# Mutations of a minibinder against a ricin B lectin domain-containing protein

The target was a ricin B lectin domain-containing protein from Malacalcyonacea, possibly a single domain of it.

Target sequence: MALQTPPGCFFVQNRFNGHVLQIESETSNVSLRPKSDNASGDQLWYKDGNFIKSKHNNLALTMNPGMAVTGAKLYVACCQWSPYQKWITKQKCRIANHMEQCLVLQTDDSSNVRVKLEHWNDDPKQLWDFVPVGKKTTSEERISLLSTTTEI

Starting binder sequence: SLEREELIEKKLKKFYKKLKKLVKEAKSEEELKKVFKENKQEFVEFVNYNGNFDVDLFLPDVDYKYGISKEKKEILRKILNKLIKEIKSQ

Structure prediction before any mutation:
Amino acid sequence: MALQTPPGCFFVQNRFNGHVLQIESETSNVSLRPKSDNASGDQLWYKDGNFIKSKHNNLALTMNPGMAVTGAKLYVACCQWSPYQKWITKQKCRIANHMEQCLVLQTDDSSNVRVKLEHWNDDPKQLWDFVPVGKKTTSEERISLLSTTTEI
Amino acid sequence: SLEREELIEKKLKKFYKKLKKLVKEAKSEEELKKVFKENKQEFVEFVNYNGNFDVDLFLPDVDYKYGISKEKKEILRKILNKLIKEIKSQ
């Protein structure tokens, strides 16, 4: 299974809430935040093989290894080729751990700040887009068009 | 130098696998210390290239599926933390 992303830097955007993966530099934790075009790399990622690395500090998205189970949290760490740092895309919209492929990224709750690993299911909270820098989703395109139209 | 970087990364990836195996096979604190004494040069190369060696990621990698005792984990943690500290202080 391959990690399928656009080339270059991208946001990792949740389809359910529109928020994107962001690193919290002081703690190395990974959270969900509203997408910001002015983000200084905290919300930007790039692919290196099966690793998803932060543009900000080149650390790799890492599954918390304490327990490879439902609810495991995400953080960033130096890339050391650990199975806990390898990812694949499933059906181009889910992001699964390479070693435990039944575990996929999901937003944790309706507050939309936490991301966790969860067993694959039909929940739209498990659906993600890799959004290249400078591109907009369909929802963002509609909002932008409305803003332009109202400036008469 | 993309070819040189690929060779270095291949060497370091192979070393990581080797180190996990050697640590799993060691049956005493003396054998664990011997593993790191005999492989110190490659470990130094790993830390220098990556900027770090994450012990909290390595221990679960070794423990995966076949387990190592809590005592062995703590011995490993002490050895690794000491060695990493020595490398980074130079």

All structures and outcomes were computed, with designs judged by interface scores rather than by experiment.

## Lys13Trp and Asn50Met

Binder Lys13, in helix 1, packed against target Trp81, while Asn50, in helix 2, grazed target Cys78, Cys79 and Trp81. The mutant was far inferior by the score to the starting design, which remained the incumbent, or best design so far. No reliable pose emerged. Tryptophan may have crowded target Trp81, but the two effects were inseparable.

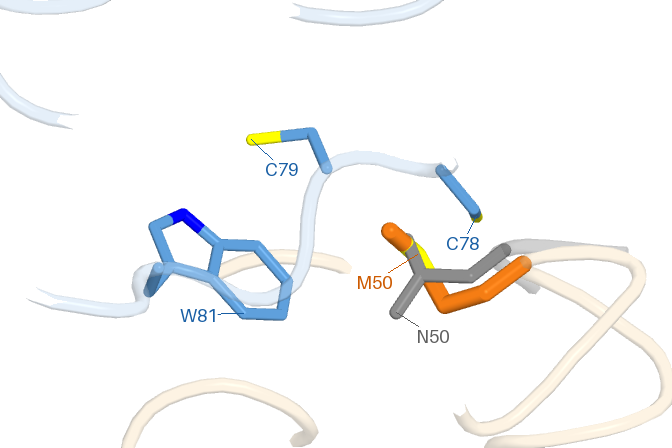
Asn50Met beside target Cys78, Cys79 and Trp81, with the old side chain gray, the new one orange and target residues blue. Each close-up shows one of several predicted models, with close polar atoms joined by dashes; only those that persist from model to model count as bonds in the text.

## Tyr16Ile and Leu57His

Binder Tyr16, in helix 1, packed on and hydrogen-bonded to target Gln80. Leu57, in helix 3, contacted target Thr62, Pro65, Gln80, Tyr84 and Gln85. By the score, this mutant was inferior, and its placement was uncertain. Isoleucine cannot supply tyrosine's hydrogen bond, and histidine may have been too polar for leucine's site.

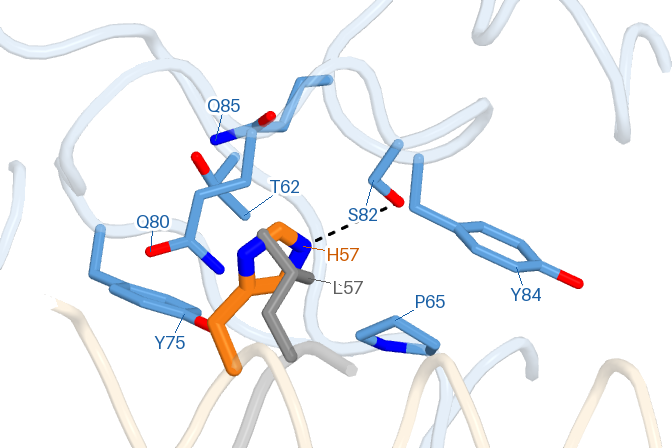
Leu57His among target residues including Thr62, Pro65 and Gln80.

## Asp54Glu and Leu57Phe

Binder Asp54, in the loop before helix 3, made a backbone hydrogen bond to target Gln80, which Leu57 also touched. The score marked the pair as far inferior, and no dependable complex was predicted. Both replacements were larger and may have crowded the area around target Gln80.

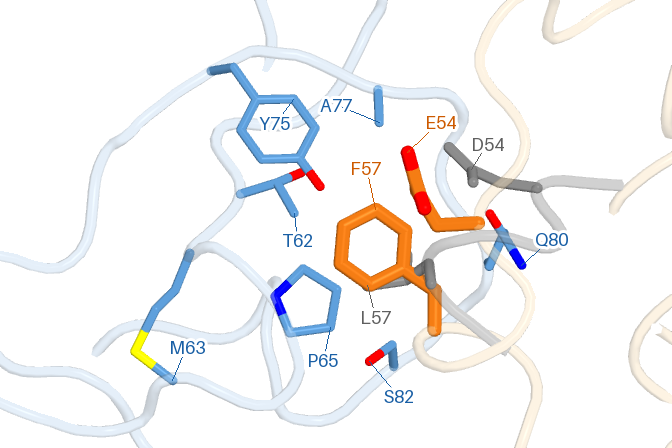
Leu57Phe and Asp54Glu near target Thr62, Pro65, Tyr75 and Gln80.

## Phe46Gln and Asp54Pro

Binder Phe46, in helix 2, lay against target Gln80 and Trp81, and Asp54 bonded to that glutamine through its backbone. This mutant proved far inferior by the score and could not be placed with confidence. Glutamine removed an aromatic surface, while proline, which lacks a backbone NH, may have distorted the loop.

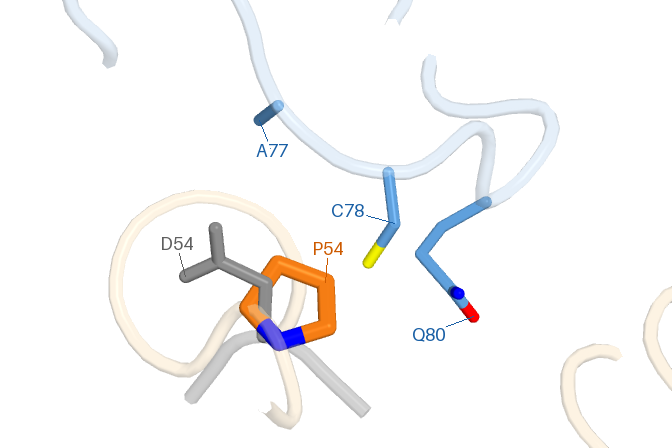
Asp54Pro beside target Ala77, Cys78 and Gln80.

## Lys13Glu and Phe58Ile

Binder Lys13 rested on target Trp81, whereas Phe58, in helix 3, only brushed target Gln80. The result was far inferior by the score, with no trustworthy pose. A carboxylate may suit a tryptophan ring less well than lysine does, although losing Phe58 could also have disturbed the binder's own packing.

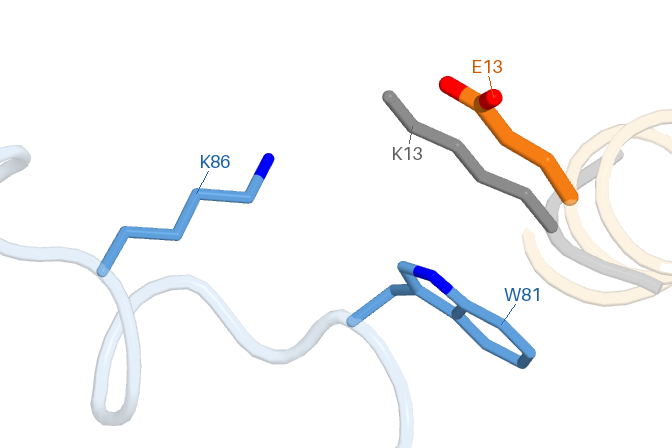
Lys13Glu, overlaid on the incumbent's pose, with target Trp81 and Lys86.

## Asp56Glu and Pro60Glu

In binder helix 3, Asp56 skimmed target Pro65, and Pro60 packed on target Pro65 and Tyr84. The mutant was superior by the score and became the incumbent. Both glutamates kept their predecessors' contacts, so these did not explain the gain. Removing proline may have steadied the helix, but neither mutation was tested alone.

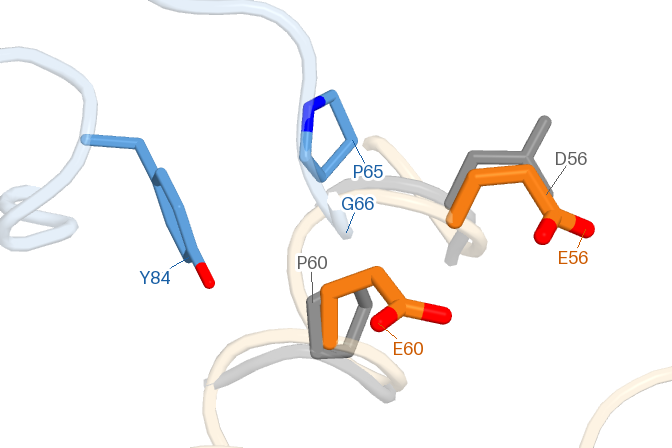
Pro60Glu and Asp56Glu beside target Pro65, Gly66 and Tyr84.

## Leu57Ile

In the new incumbent, binder Leu57 touched target Thr62, Pro65, Gln80, Ser82, Tyr84 and Gln85. By the score, the isoleucine mutant was superior, and it was carried forward. Ile57 packed only on target Thr62 and Gln80 in this model. Its β-branched shape perhaps fitted more comfortably, suggesting that fit mattered more than breadth of contact.

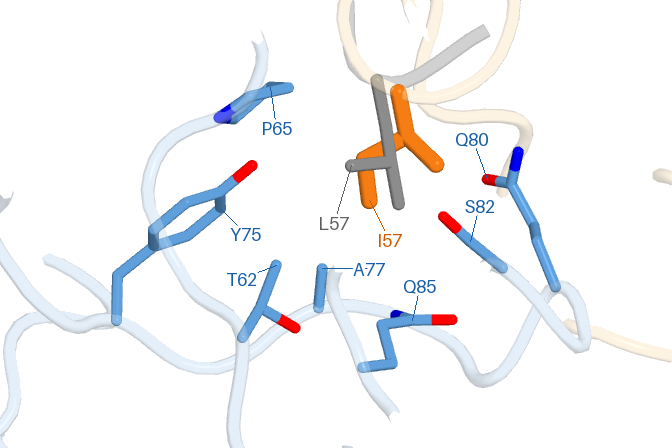
Leu57Ile among target residues including Thr62, Pro65 and Gln80.

## Glu60Leu

Binder Glu60 now lay against target Pro65, Gly66 and Tyr84. Leucine there was far inferior by the score. It retained target Pro65 and Tyr84 but lost Gly66. Despite the neighboring rings, the position seemed to favor a side chain with a polar tip.

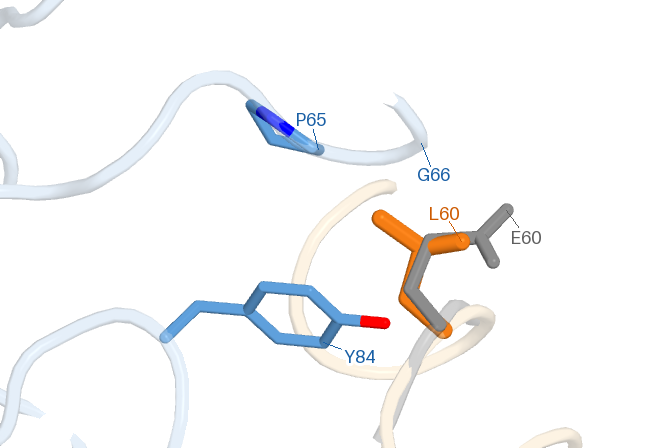
Glu60Leu beside target Pro65, Gly66 and Tyr84.

## Ile57Leu and Val62Ile

Binder Ile57 packed on target Thr62 and Gln80, while Val62, also in helix 3, had no persistent target contact. The score rated this mutant inferior. Leu57 regained target Pro65, Tyr84 and Gln85, and Ile62 stayed clear of the target. This agreed with the earlier preference for isoleucine at binder position 57, although Val62Ile may have contributed.

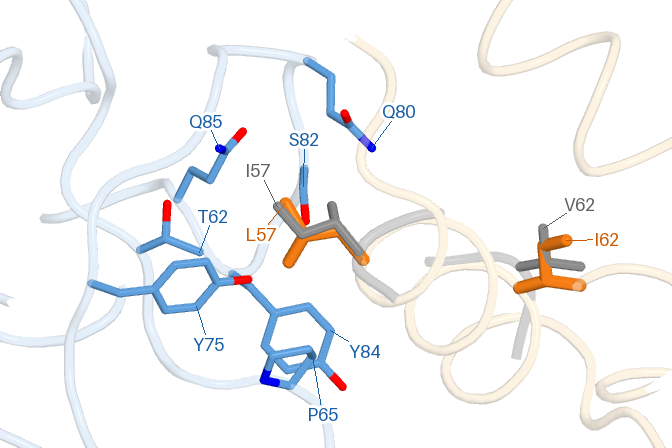
Ile57Leu and Val62Ile, with target residues including Thr62, Gln80 and Tyr84.

## Lys13Ala and Asp61Gln

Binder Lys13 contacted target Trp81, and Asp61, in helix 3, packed on and hydrogen-bonded to target Ser82. Far inferior by the score, the mutant yielded no credible pose. Alanine was probably too short to cover the tryptophan, and glutamine may have mispositioned the hydrogen bond.

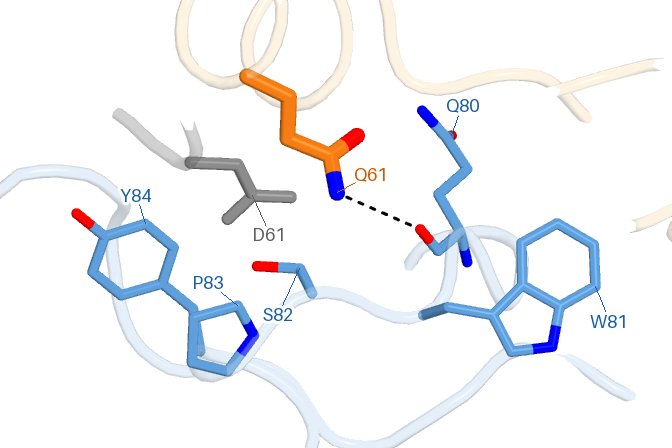
Asp61Gln beside the target segment from Gln80 to Tyr84.

## Lys13Asn and Asp61Ser

These mutations again replaced the binder's partners for target Trp81 and Ser82. The score placed the mutant far below the incumbent, and its binding mode was unresolved. Both replacements were polar but shorter and uncharged, suggesting that polarity alone was insufficient at one or both sites.

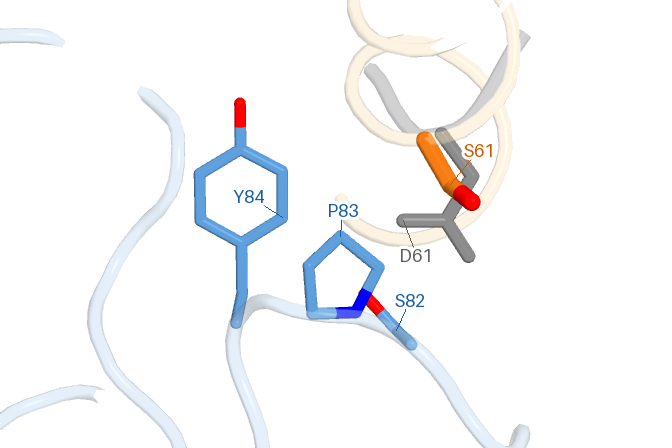
Asp61Ser beside target Ser82, Pro83 and Tyr84.

## Asp54His and Asp61Met

Binder Asp54 bonded to target Gln80 through its backbone, and Asp61 bonded to target Ser82. This combination was far inferior by the score. His54 kept the backbone bond and added packing on target Tyr75 and Ala77, while Met61 touched target Ser82 without hydrogen bonding. Binder Tyr16 gained contact with target Trp81 as Leu12 lost it, and binder Glu9 approached the like-charged target Asp48. The missing bond and this repulsion plausibly outweighed the added packing.

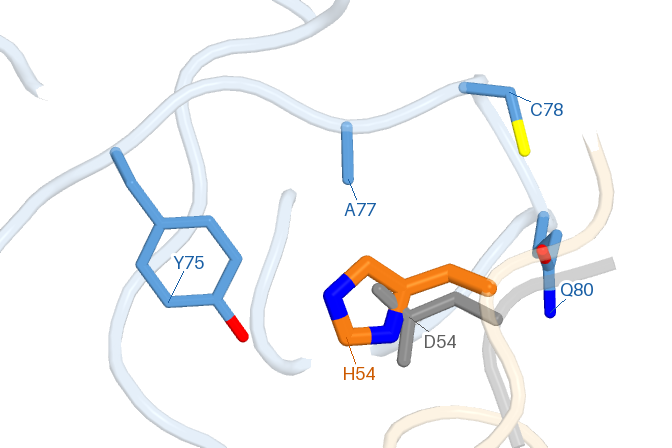
Asp54His beside target Tyr75, Ala77, Cys78 and Gln80.

## Leu12Val and Phe53Tyr

Binder Leu12, in helix 1, lay near target Trp81, and the loop residue Phe53 lightly touched target Cys78 and Gln80. Although conservative, the mutations gave a design far inferior by the score, with no convincing pose. These peripheral contacts hardly explained the loss, and the binder's internal packing may have suffered.

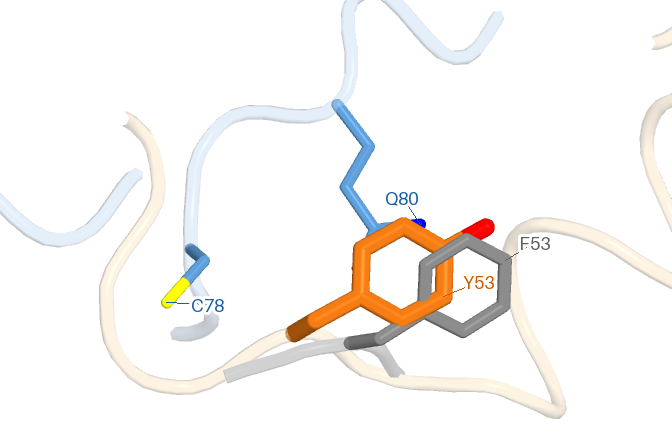
Phe53Tyr beside target Cys78 and Gln80.

## Glu60Gln

This mutation neutralized binder Glu60, which packed on target Pro65, Gly66 and Tyr84. The mutant was inferior by the score, though less so than Glu60Leu. Gln60 likewise kept target Pro65 and Tyr84 and lost Gly66. Polarity apparently helped and negative charge helped further, although no salt bridge to the target accounted for this.

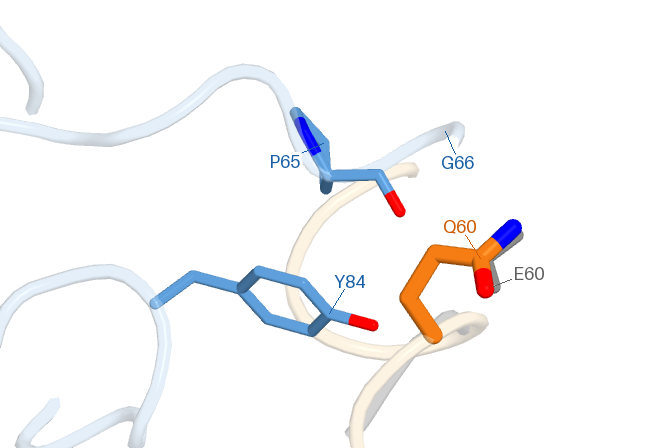
Glu60Gln beside target Pro65, Gly66 and Tyr84.

## Asn50Lys and Glu56Asn

Binder Asn50 made only glancing contact with target Cys78, Cys79 and Trp81, as did Glu56 with target Pro65. The score showed the mutant to be far superior, and it became the incumbent. Lys50 packed on target Cys78 and Trp81 and hydrogen-bonded to the Cys79 backbone, while Asn56 stayed peripheral. Binder Asp54 gained a hydrogen bond to target Tyr75, and Tyr16 took over from Leu12 in packing on target Trp81. Lysine's reach offered a plausible explanation, but its effect was not isolated.

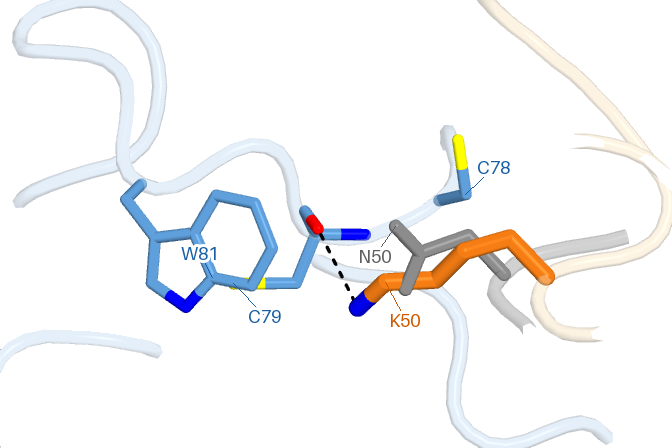
Asn50Lys beside target Cys78, Cys79 and Trp81.

## Glu9Met and Leu12Met

In helix 1 of the incumbent, Glu9 and Leu12 only brushed target Trp81. The double mutant was far inferior by the score. Neither methionine engaged the tryptophan more closely, and binder Asp54 lost its hydrogen bond to target Tyr75. The added hydrophobicity brought no new packing, and the interface may have shifted.

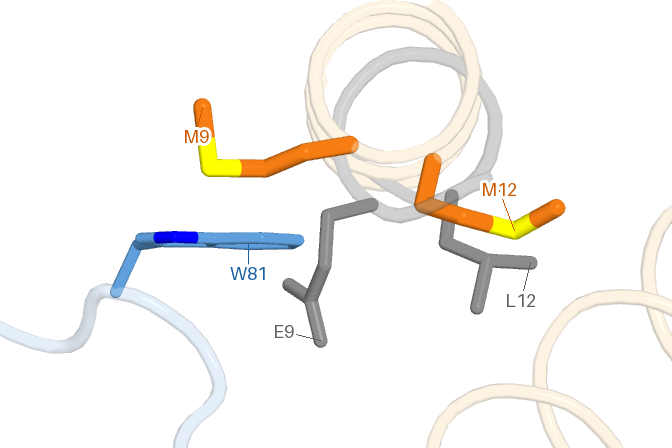
Leu12Met and Glu9Met near target Trp81.

## Asp61Leu

Binder Asp61 still packed on and hydrogen-bonded to target Ser82. By the score, leucine was far inferior. It packed on target Ser82 and Pro83 without the hydrogen bond. Binder Phe46, Ile57 and Tyr64 also lost contact with target Gln80, Pro65 and Pro83, respectively. Consistent with the other mutants at this position, aspartate appeared to anchor helix 3.

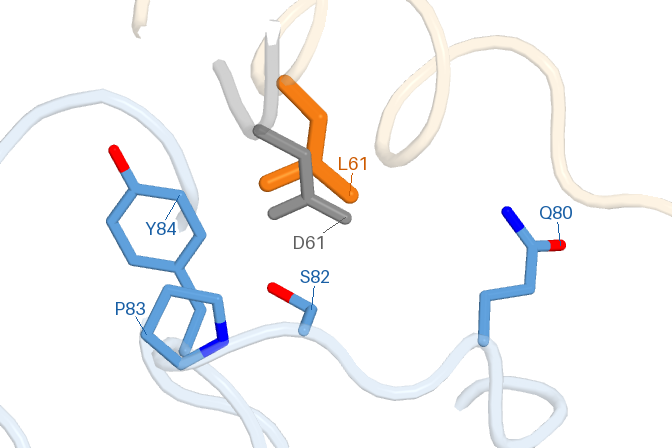
Asp61Leu beside target Gln80, Ser82, Pro83 and Tyr84.

## Final design

The best design carried Asn50Lys, Asp56Asn, Leu57Ile and Pro60Glu. It was far superior to the starting binder by the score, and its interface was predicted with confidence.

Final binder sequence: SLEREELIEKKLKKFYKKLKKLVKEAKSEEELKKVFKENKQEFVEFVNYKGNFDVNIFLEDVDYKYGISKEKKEILRKILNKLIKEIKSQ

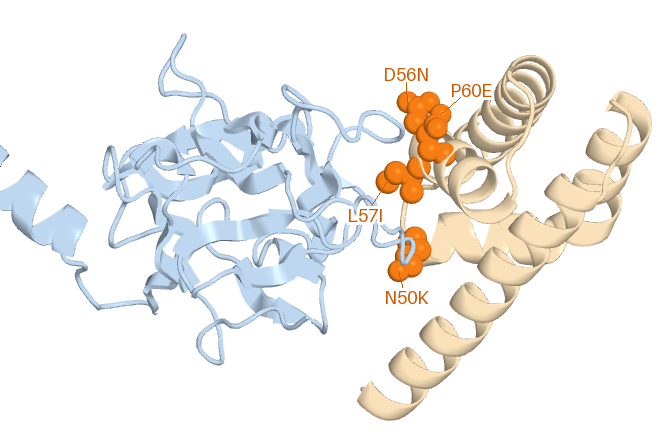
The final complex, with the target pale blue, the binder pale orange and side chains differing from the start as orange spheres.

## What the predictions favored

The predictions favored a binder that surrounded the target loop from Cys78 to Tyr84. Binder Lys13, Tyr16, Phe46 and Lys50 covered target Trp81 with long or aromatic side chains. Hydrogen bonds ran from binder Tyr16 and the Asp54 backbone to target Gln80, from Lys50 to the target Cys79 backbone, and from Asp54 to target Tyr75.

In binder helix 3, the clearest preferences were isoleucine at position 57, against target Thr62, Pro65 and Gln80; glutamate at 60, against target Pro65, Gly66 and Tyr84; and aspartate at 61, bonded to target Ser82. Binder Tyr64 added packing on target Pro83 and Met99.

The predictions disfavored leucine at binder positions 60 and 61, and removal of the charge at 60. Replacing binder Lys13 or Asp54, or placing a ring at 57, also fared poorly, though these were tested only in pairs. Overall, the modelled interface rewarded close fit and well-placed polar groups over added hydrophobic bulk.